Client: What is the starting design, and how does it sit on the target?

Consultant: It is a nanobody with no reliably predicted placement on its target, an adenylate cyclase from Desulfovibrionaceae. All structures and binding outcomes here are computed, not measured.

Client: These are the sequences, numbered sequentially rather than by an antibody scheme.

Target: MPMETELKYLGVNLDDVRHRLQALGADFQGKRFESNIVFDDEQRSLKGRGILVRLRDDGRRILTLKRPPAGPVPEGVKAWDEHETRIDDPGVIETLLGTLGYAPAFSYEKVREEWILEGCHICLDQMPFGDFLEIEGDPLAIPVAASALGVKSCEASTKNYHQLNREHREAVGLEPRESFVFDSDKKKALLAQLSKASESGQIPHRS

Starting nanobody: QVQLQESGGGLVQAGGSLRLSCAASGNISRSVFYGWYRQAPGKEREFVAAIFRKIPDLYADSVKGRFTISRDNAKNTVYLQMNSLKPEDTAVYYCASRLAQYWGQGTQVTVSS

Structure prediction before any mutation:
Amino acid sequence: MPMETELKYLGVNLDDVRHRLQALGADFQGKRFESNIVFDDEQRSLKGRGILVRLRDDGRRILTLKRPPAGPVPEGVKAWDEHETRIDDPGVIETLLGTLGYAPAFSYEKVREEWILEGCHICLDQMPFGDFLEIEGDPLAIPVAASALGVKSCEASTKNYHQLNREHREAVGLEPRESFVFDSDKKKALLAQLSKASESGQIPHRS
Amino acid sequence: QVQLQESGGGLVQAGGSLRLSCAASGNISRSVFYGWYRQAPGKEREFVAAIFRKIPDLYADSVKGRFTISRDNAKNTVYLQMNSLKPEDTAVYYCASRLAQYWGQGTQVTVSS
């Protein structure tokens, strides 16, 4: 049974990683701004049940439901029962959820650049609180890929971005906050950069 | 259809040398990654060496300076030159491609003291 896992690498230089991916002939999949809204009630009942309801806009509008699997989860296997669908009108979804008692609980944003390096899925993530590299693949492949991308010496983590955000805020003395979004000026700059890249082509130029 | 075939294993005395070969065919004959892993009885498979296009070769610390990976593109073959062999190098050696997606059947290396 092939087992896939994911590690995040912290404090990475994403430009250097991108150049290495290009030199290795990795397959570019796209670069998108993600805007995410997570819905819950005031008591956070969905979170308490391990349920996530999310509306994502990354140029596509996607409704996501994640929930615990129905039975025991084998070791090394993904633990989520995940369902996604594209939607035409997010306003209708927001009205439906609001009518059922669910409202925006928190929001998060990122820029995600995706690549395939042989059998590994590679994500270059710009978060409001820092840059990260995710490598998903066979556990025997991840350390080699990390070495090839020049990040083997970087701190590695199995934590999700929500936990990393919380730790970041604590470390820099900020109040706890579940949302992590770019400030207005940074968001404008990122969107302009992505719009410019879309006008010149969908595949990054090698330089 | 993926085919990786290792050869060159055998019995050798400590301090000796062996050269392992891995011939690649099918869809992976032009892979940008080839690597060697090894597995001793009762232990987990561990990384030994890797060759990539356009970046320096990688070695596990335990073999650095003793083992050399190389590639013959005309033959679609990857080699592992193993020098100054030690009994702890005894293992089944596996060729891997596409970052551990494809594996050969393995070749036994036994280093006697």
């Amino acid at each position: 049974m092939p087992m896939e896992t994911e590690l995040k690498y912290l404090g990475v230089n994403l430009d250097d990683v991108r150049h290495r991916l290009q030199a290795l002939g990795a397959d570019f999949q796209g670069k998108r701004f993600e805007s995410n809204i997570v819905f819950d009630d005031e008591q956070r009942s969905l979170k308490g049940r391990g349920i996530l309801v999310r509306l994502r806009d990354d140029g596509r509008r996607i409704l996501t439901l994640k929930r615990p699997p129905a039975g025991p989860v084998p070791e090394g296997v993904k633990a989520w029962d995940e369902h996604e669908t594209r939607i035409d009108d997010p306003g209708v979804i927001e009205t439906l959820l609001g009518t059922l008692g669910y409202a925006p609980a928190f929001s998060y944003e990122k820029v995600r650049e995706e690549w395939i390096l042989e059998g590994c899925h590679i994500c270059l993530d710009q978060m409001p609180f820092g840059d990260f590299l995710e490598i998903e693949g066979d556990p025997l492949a991840i350390p080699v890929a990390a070495s090839a991308l020049g990040v083997k010496s970087c701190e590695a983590s199995t934590k999700n971005y929500h936990q990393l955000n919380r730790e970041h805020r604590e470390a820099v003395g900020l109040e706890p906050r579940e949302s992590f979004v770019f400030d207005s000026d940074k968001k404008k700059a990122l969107l302009a950069q992505l719009s410019k890249a879309s006008e010149s082509g969908q595949i990054p130029h090698r330089s | 259809q993926v085919q990786l075939q290792e050869s060159g294993g055998g019995l050798v005395q400590a301090g000796g040398s062996l050269r392992l070969s891995c011939a690649a065919s099918g869809n992976i004959s032009r892979s940008v990654f080839y690597g060697w892993y090894r597995q001793a009885p009762g232990k987990e498979r561990e990384f030994v060496a890797a060759i990539f296009r356009k970046i320096p070769d990688l070695y596990a610390d335990s073999v650095k300076g003793r083992f050399t990976i190389s590639r013959d593109n005309a033959k679609n073959t990857v080699y592992l030159q193993m020098n100054s062999l030690k009994p702890e190098d005894t293992a089944v050696y596996y060729c891997a491609s596409r970052l551990a997606q494809y594996w050969g059947q393995g070749t036994q290396v036994t280093v006697s003291s």

Each design adds substitutions to the incumbent, the best so far. Would Leu58Ser, in CDR2, be preferred over the start?

Consultant: No, the start is predicted to bind better and stays. Neither has a settled pose, so contacts cannot explain why.

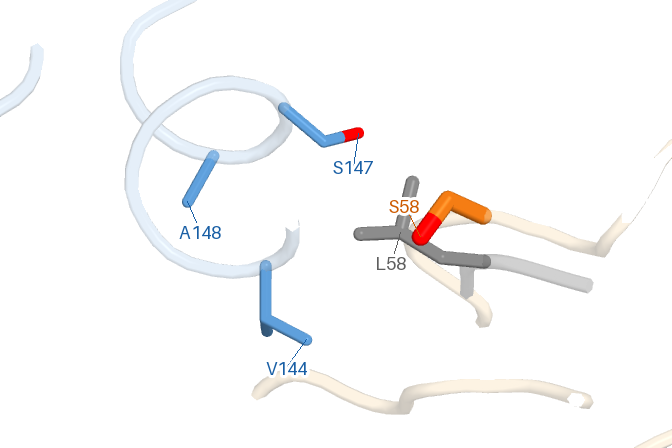
Leu58Ser near target Val144, Ser147 and Ala148, with the old side chain gray, the new one orange and the target blue. Here and below, any dashes link polar atoms that lie close in one sampled model; a bond that most other predictions lack is treated as absent in the text.

Client: What happens to binding with Arg53Val, also in CDR2?

Consultant: It likely goes down. A long, charged side chain becomes short and nonpolar, but the pose remains too uncertain to interpret.

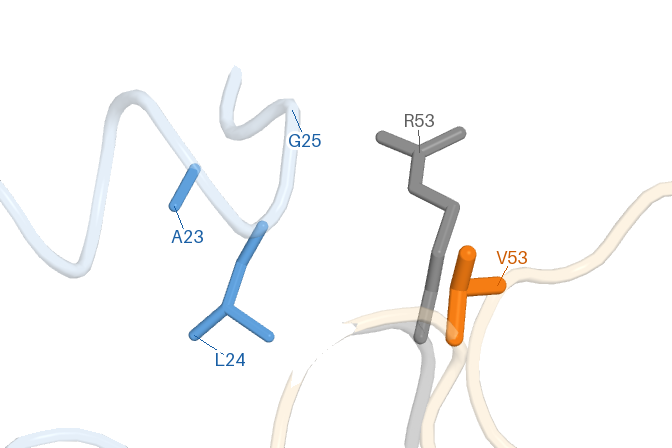
Arg53Val near target Ala23, Leu24 and Gly25.

Client: Would you expect Phe33Tyr in CDR1, with Leu58Asp, to loosen the hold?

Consultant: Yes, the predicted hold loosens. Both add polarity, and there is still no dependable placement to suggest a cause.

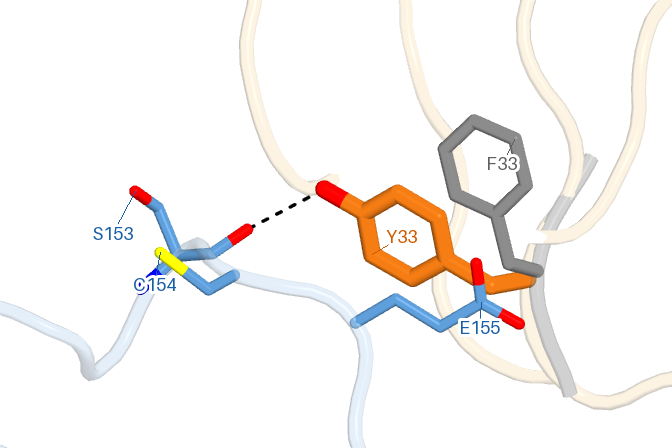
Phe33Tyr near target Ser153, Cys154 and Glu155, with the old binder laid onto the new pose.

Client: How does Val32Ile, in CDR1, affect recognition?

Consultant: Predicted recognition improves greatly, making this the incumbent. A defined pose appears, with Ile32 against target Leu24, Leu117 and Glu118 and hydrogen-bonding through backbone to Glu118. The extra carbon probably helps fill a hydrophobic patch between helix and strand.

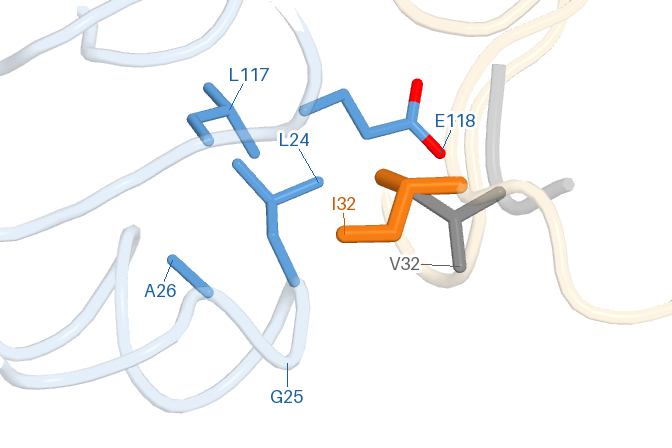
Val32Ile near target Leu24, Leu117 and Glu118.

Client: Next come Ile32Tyr, Phe52Tyr and Gln101Pro. Besides those Ile32 contacts, Phe52 in CDR2 rests on target Leu24, Val144 and Ala148, and Gln101 in CDR3 on target Gly119. Which way does affinity shift?

Consultant: Sharply downward, by prediction, and the defined pose disappears. Tyrosine hydroxyls may suit this greasy surface poorly, or proline may distort CDR3; the effects cannot be separated.

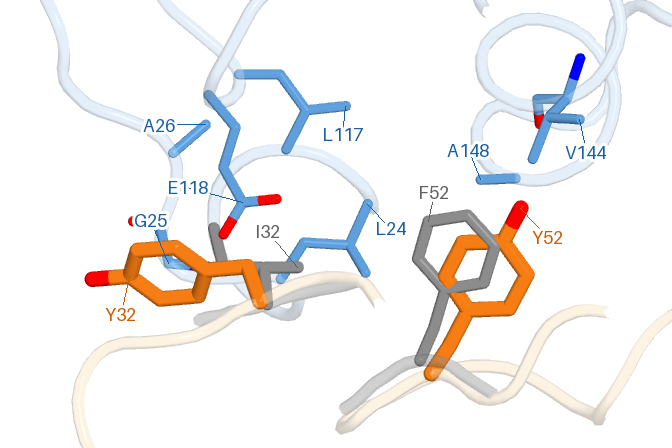
Ile32Tyr and Phe52Tyr laid onto the earlier pose, near target Leu24, Leu117, Glu118, Val144 and Ala148.

Client: Leu99 in CDR3 nestles against target Leu117, Cys120 and Val144. Is Leu99Tyr favourable?

Consultant: No, it is predicted to be strongly unfavourable, leaving no reliable pose. As the only substitution, it suggests that this hydrophobic recess cannot accommodate a large, polar-tipped ring.

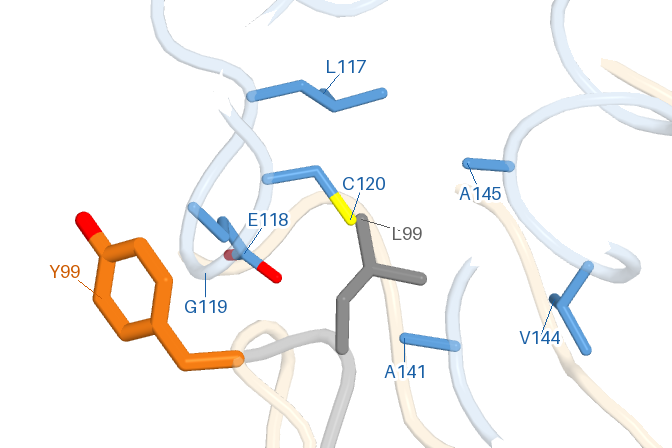
Leu99Tyr laid onto the earlier pose, near target Leu117, Cys120 and Val144.

Client: Would Ile28Ala, Lys54Gly and Ala100Asn together be preferred? Ile28 in CDR1 has no lasting contact, Lys54 in CDR2 grazes target Ala23, and Ala100 in CDR3 meets target Asp138 and Ala141.

Consultant: Yes, this design is predicted to bind better and becomes the incumbent. Asn100 keeps the same neighbours, while Ala28 and Gly54 make no steady contact. Binder Ser31 gains a hydrogen bond to target Glu118, and binder Arg53 one to target Leu24's backbone. These may outweigh the binder's losses: Ile32 leaves target Leu117, Ile55 leaves target Leu24, and Phe33 gives up its backbone bond to target Glu118. No single substitution can be credited.

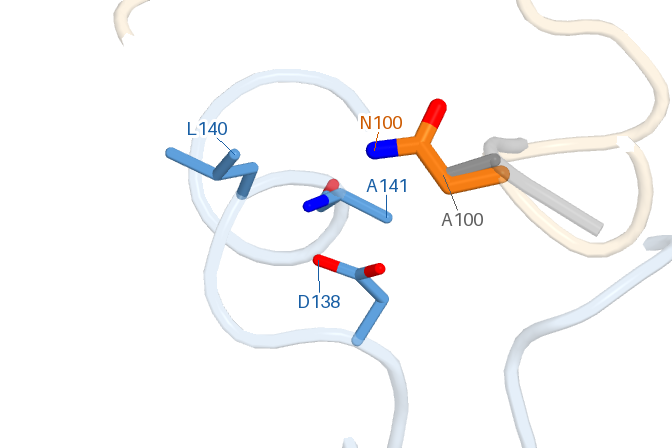
Ala100Asn near target Asp138, Leu140 and Ala141.

Client: Phe52 now lies on target Val144 and Ala148, and Leu58 just brushes that valine. What happens with Phe52Ile and Leu58Phe?

Consultant: Binding likely stays put, so the incumbent stands. Ile52 only skims the target, while Phe58 settles on target Val144 and Ser147, perhaps compensating along the same helix.

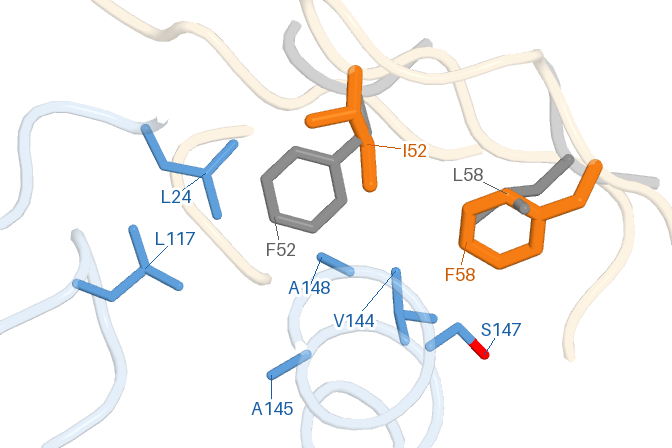
Phe52Ile and Leu58Phe near target Leu24, Val144, Ser147 and Ala148.

Client: Would Phe52Met with Arg98Phe loosen the hold? Arg98 in CDR3 forms a salt bridge with target Glu118 and backbone hydrogen bonds with it and target Gly119.

Consultant: Yes, the modelled hold loosens greatly. Met52 keeps the helix contacts. Phe98 still meets target Glu118, whose backbone gains a bond from binder Gln101, but the salt bridge and the Gly119 bond vanish. Losing a positive charge beside this acidic loop is a plausible cause.

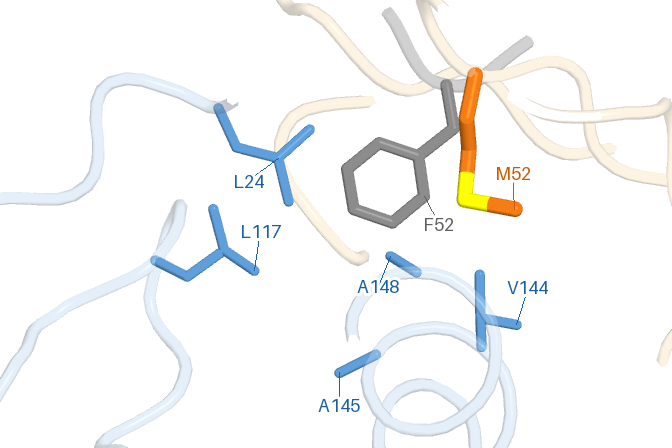
Phe52Met near target Leu24, Val144 and Ala148.

Client: Ser31 in CDR1 hydrogen-bonds to target Glu118, and Leu99 spans target Leu117, Glu118, Cys120, Ala141 and Val144. How do Ser31Thr and Leu99Ala affect recognition?

Consultant: Predicted recognition suffers. Thr31 keeps the bond, but Ala99 reaches only target Gly119, probably leaving the recess empty. Binder Arg53 also loses its bond to the target.

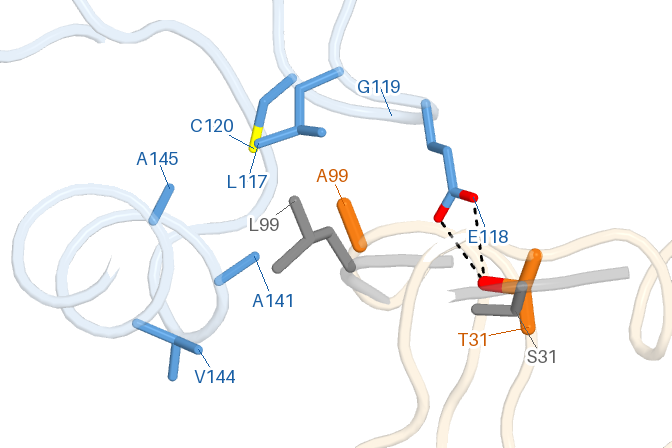
Leu99Ala and Ser31Thr near target Leu117, Glu118, Gly119, Cys120 and Val144.

Client: Which way do Arg98Val and Leu99Ile shift affinity, at the salt bridge and the recess?

Consultant: Expected affinity drops steeply, and the pose becomes uncertain. Valine removes the charge, and both new residues branch close to the backbone, which may fit poorly here.

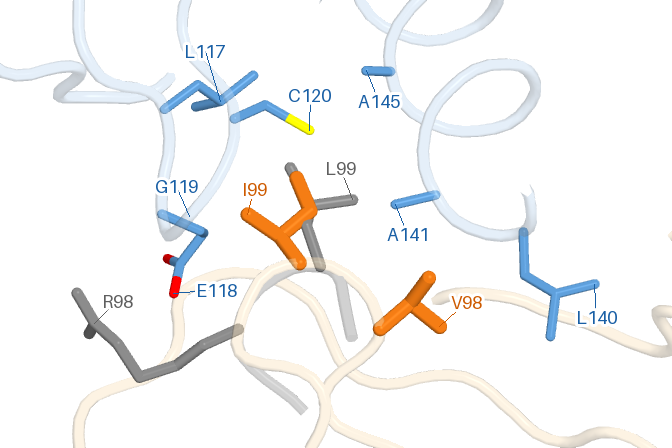
Leu99Ile and Arg98Val near target Leu117, Glu118, Gly119 and Cys120.

Client: Are Ser31Trp, Phe52Trp and Leu99Gly favourable? They replace contacts with the target's Glu118, helix and recess, respectively.

Consultant: No, the prediction is very unfavourable, with no trustworthy placement. The tryptophans may crowd the interface, while glycine offers nothing to fill the recess.

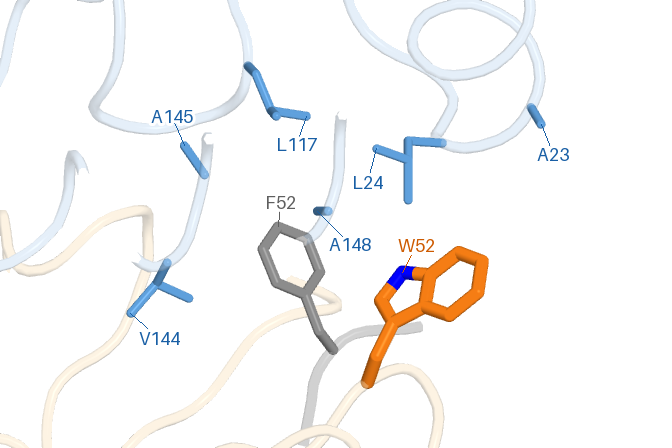
Phe52Trp laid onto the earlier pose, near target Leu24, Leu117, Val144 and Ala148.

Client: Would Arg53Asn, Ile55Arg and Leu99Tyr be preferred? Arg53 bonds to target Leu24's backbone, Ile55 in CDR2 covers target Ala148, and Leu99 occupies the recess.

Consultant: No, the incumbent is predicted to bind far better, and the variant has no clear pose. Leu99Tyr alone does similar damage, so this says little about the other substitutions.

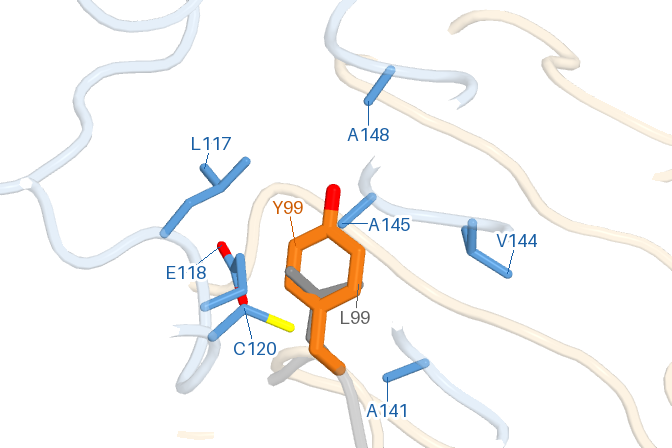
Leu99Tyr near target Leu117, Cys120, Ala141 and Val144.

Client: What happens with Ile32Glu and Leu58His? Ile32 leans on target Leu24 and Glu118, and Leu58 grazes target Val144.

Consultant: Binding likely goes down. Glu32 keeps the backbone bond to target Glu118 but loses the packing, and binder Arg53's bond goes too. His58 meets target Val144 and hydrogen-bonds to target Lys152, and binder Phe33 gains contacts. These apparently cannot offset placing an acid beside a leucine and another acid.

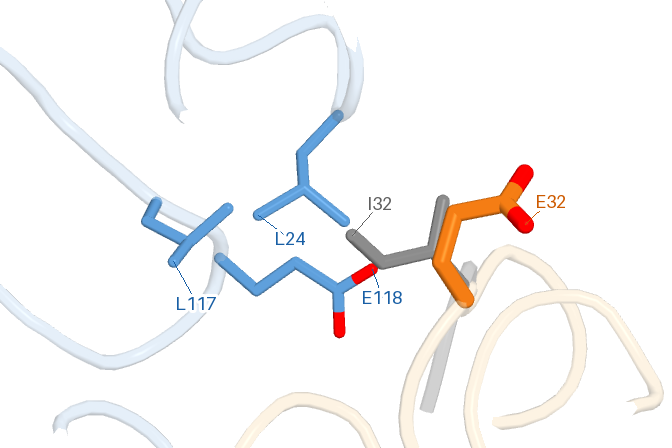
Ile32Glu near target Leu24, Leu117 and Glu118.

Client: Would Ser31Pro, Arg53Val and Asn100Glu loosen the hold? The first two positions hydrogen-bond to target Glu118 and Leu24, and Asn100 adjoins target Asp138 and Ala141.

Consultant: Yes, the predicted hold loosens greatly and the pose is unresolved. Proline and valine lack hydrogen-bonding side chains, and Glu100 may repel target Asp138.

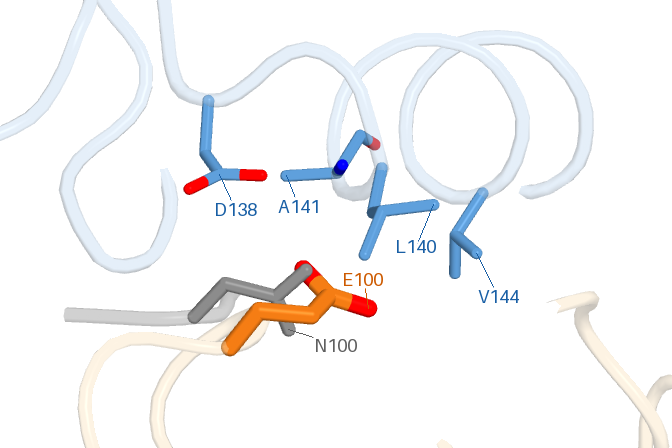
Asn100Glu near target Asp138, Leu140 and Ala141.

Client: Asp57 in CDR2 makes no consistent contact. How does Asp57Pro affect recognition?

Consultant: Predicted recognition looks essentially the same, and the incumbent stays. Pro57 also stays clear of the target, which may explain the tolerance, although binder Arg53 loses its bond and binder Leu99 leaves target Val144.

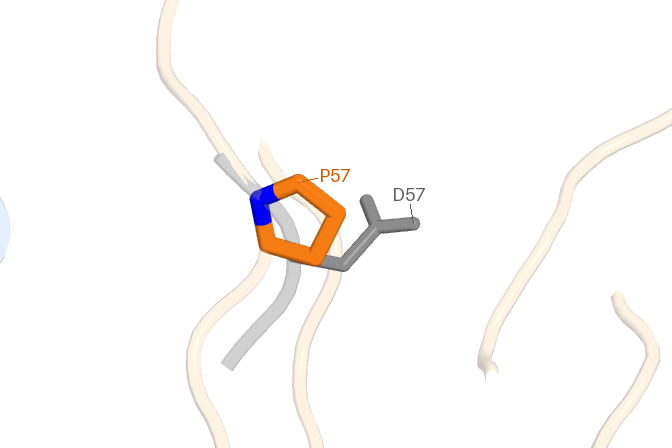
Asp57Pro, with no target residue close enough to draw.

Client: Phe33 rests on target Val144, and Arg98 pairs with target Glu118 and Gly119. Which way do Phe33Asn and Arg98Lys shift affinity?

Consultant: Upward; affinity likely rises, and both are kept. Asn33 touches the target only lightly. Lys98 stays against target Glu118 and keeps the backbone bond to target Gly119, though without the salt bridge. Binder Leu58 now lies on target Val144 and Ser147, and binder Leu99 reaches target Ala145. Closer seating on the helix may explain the gain, but neither substitution is isolated.

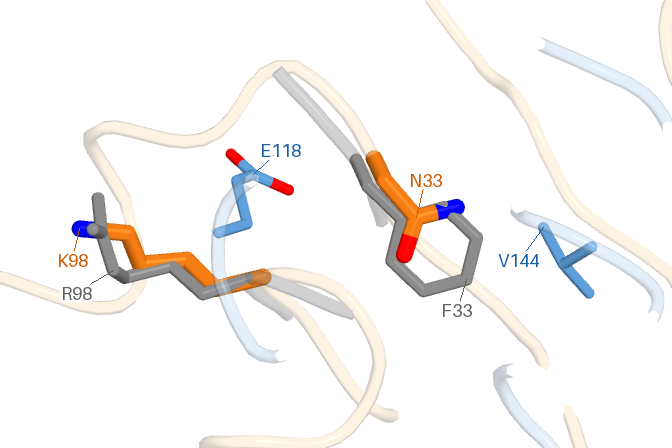
Arg98Lys and Phe33Asn near target Glu118 and Val144.

Client: Which design is best overall?

Consultant: That one, predicted to bind far better than the start, with a well-defined interface. It carries Ile28Ala, Val32Ile, Phe33Asn, Lys54Gly, Arg98Lys and Ala100Asn.

Final nanobody: QVQLQESGGGLVQAGGSLRLSCAASGNASRSINYGWYRQAPGKEREFVAAIFRGIPDLYADSVKGRFTISRDNAKNTVYLQMNSLKPEDTAVYYCASKLNQYWGQGTQVTVSS

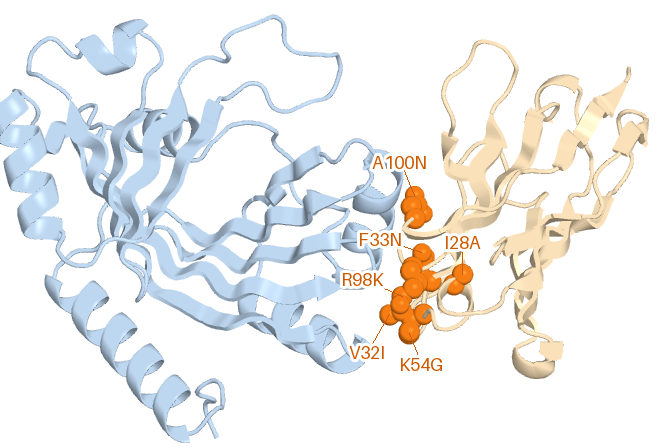
The final complex, with the target pale blue, the binder pale orange and substituted side chains as orange spheres.

Client: What does this target want from a binder?

Consultant: The predictions favour a close hydrophobic fit, with binder Ile32 on target Leu24 and binder Leu99 among target Leu117, Cys120, Ala141, Val144 and Ala145. The binder's Phe52, Ile55 and Leu58 cover the helix around target Val144 to Ala148, supported by framework Phe47, while framework Tyr37 and Arg45 meet target Leu140.

At the polar edge, they favour a small hydroxyl at binder position 31 and a positive side chain at 98 beside target Glu118, though a salt bridge seems dispensable. Binder Asn100 hydrogen-bonds to target Asp138, and binder Arg53 to target Leu24's backbone.

The clearest thing to avoid is tyrosine at binder position 99. With less certainty, because the substitutions come in groups, the predictions also disfavour other replacements of Leu99, acids at 32 or 100, and nonpolar residues at 98.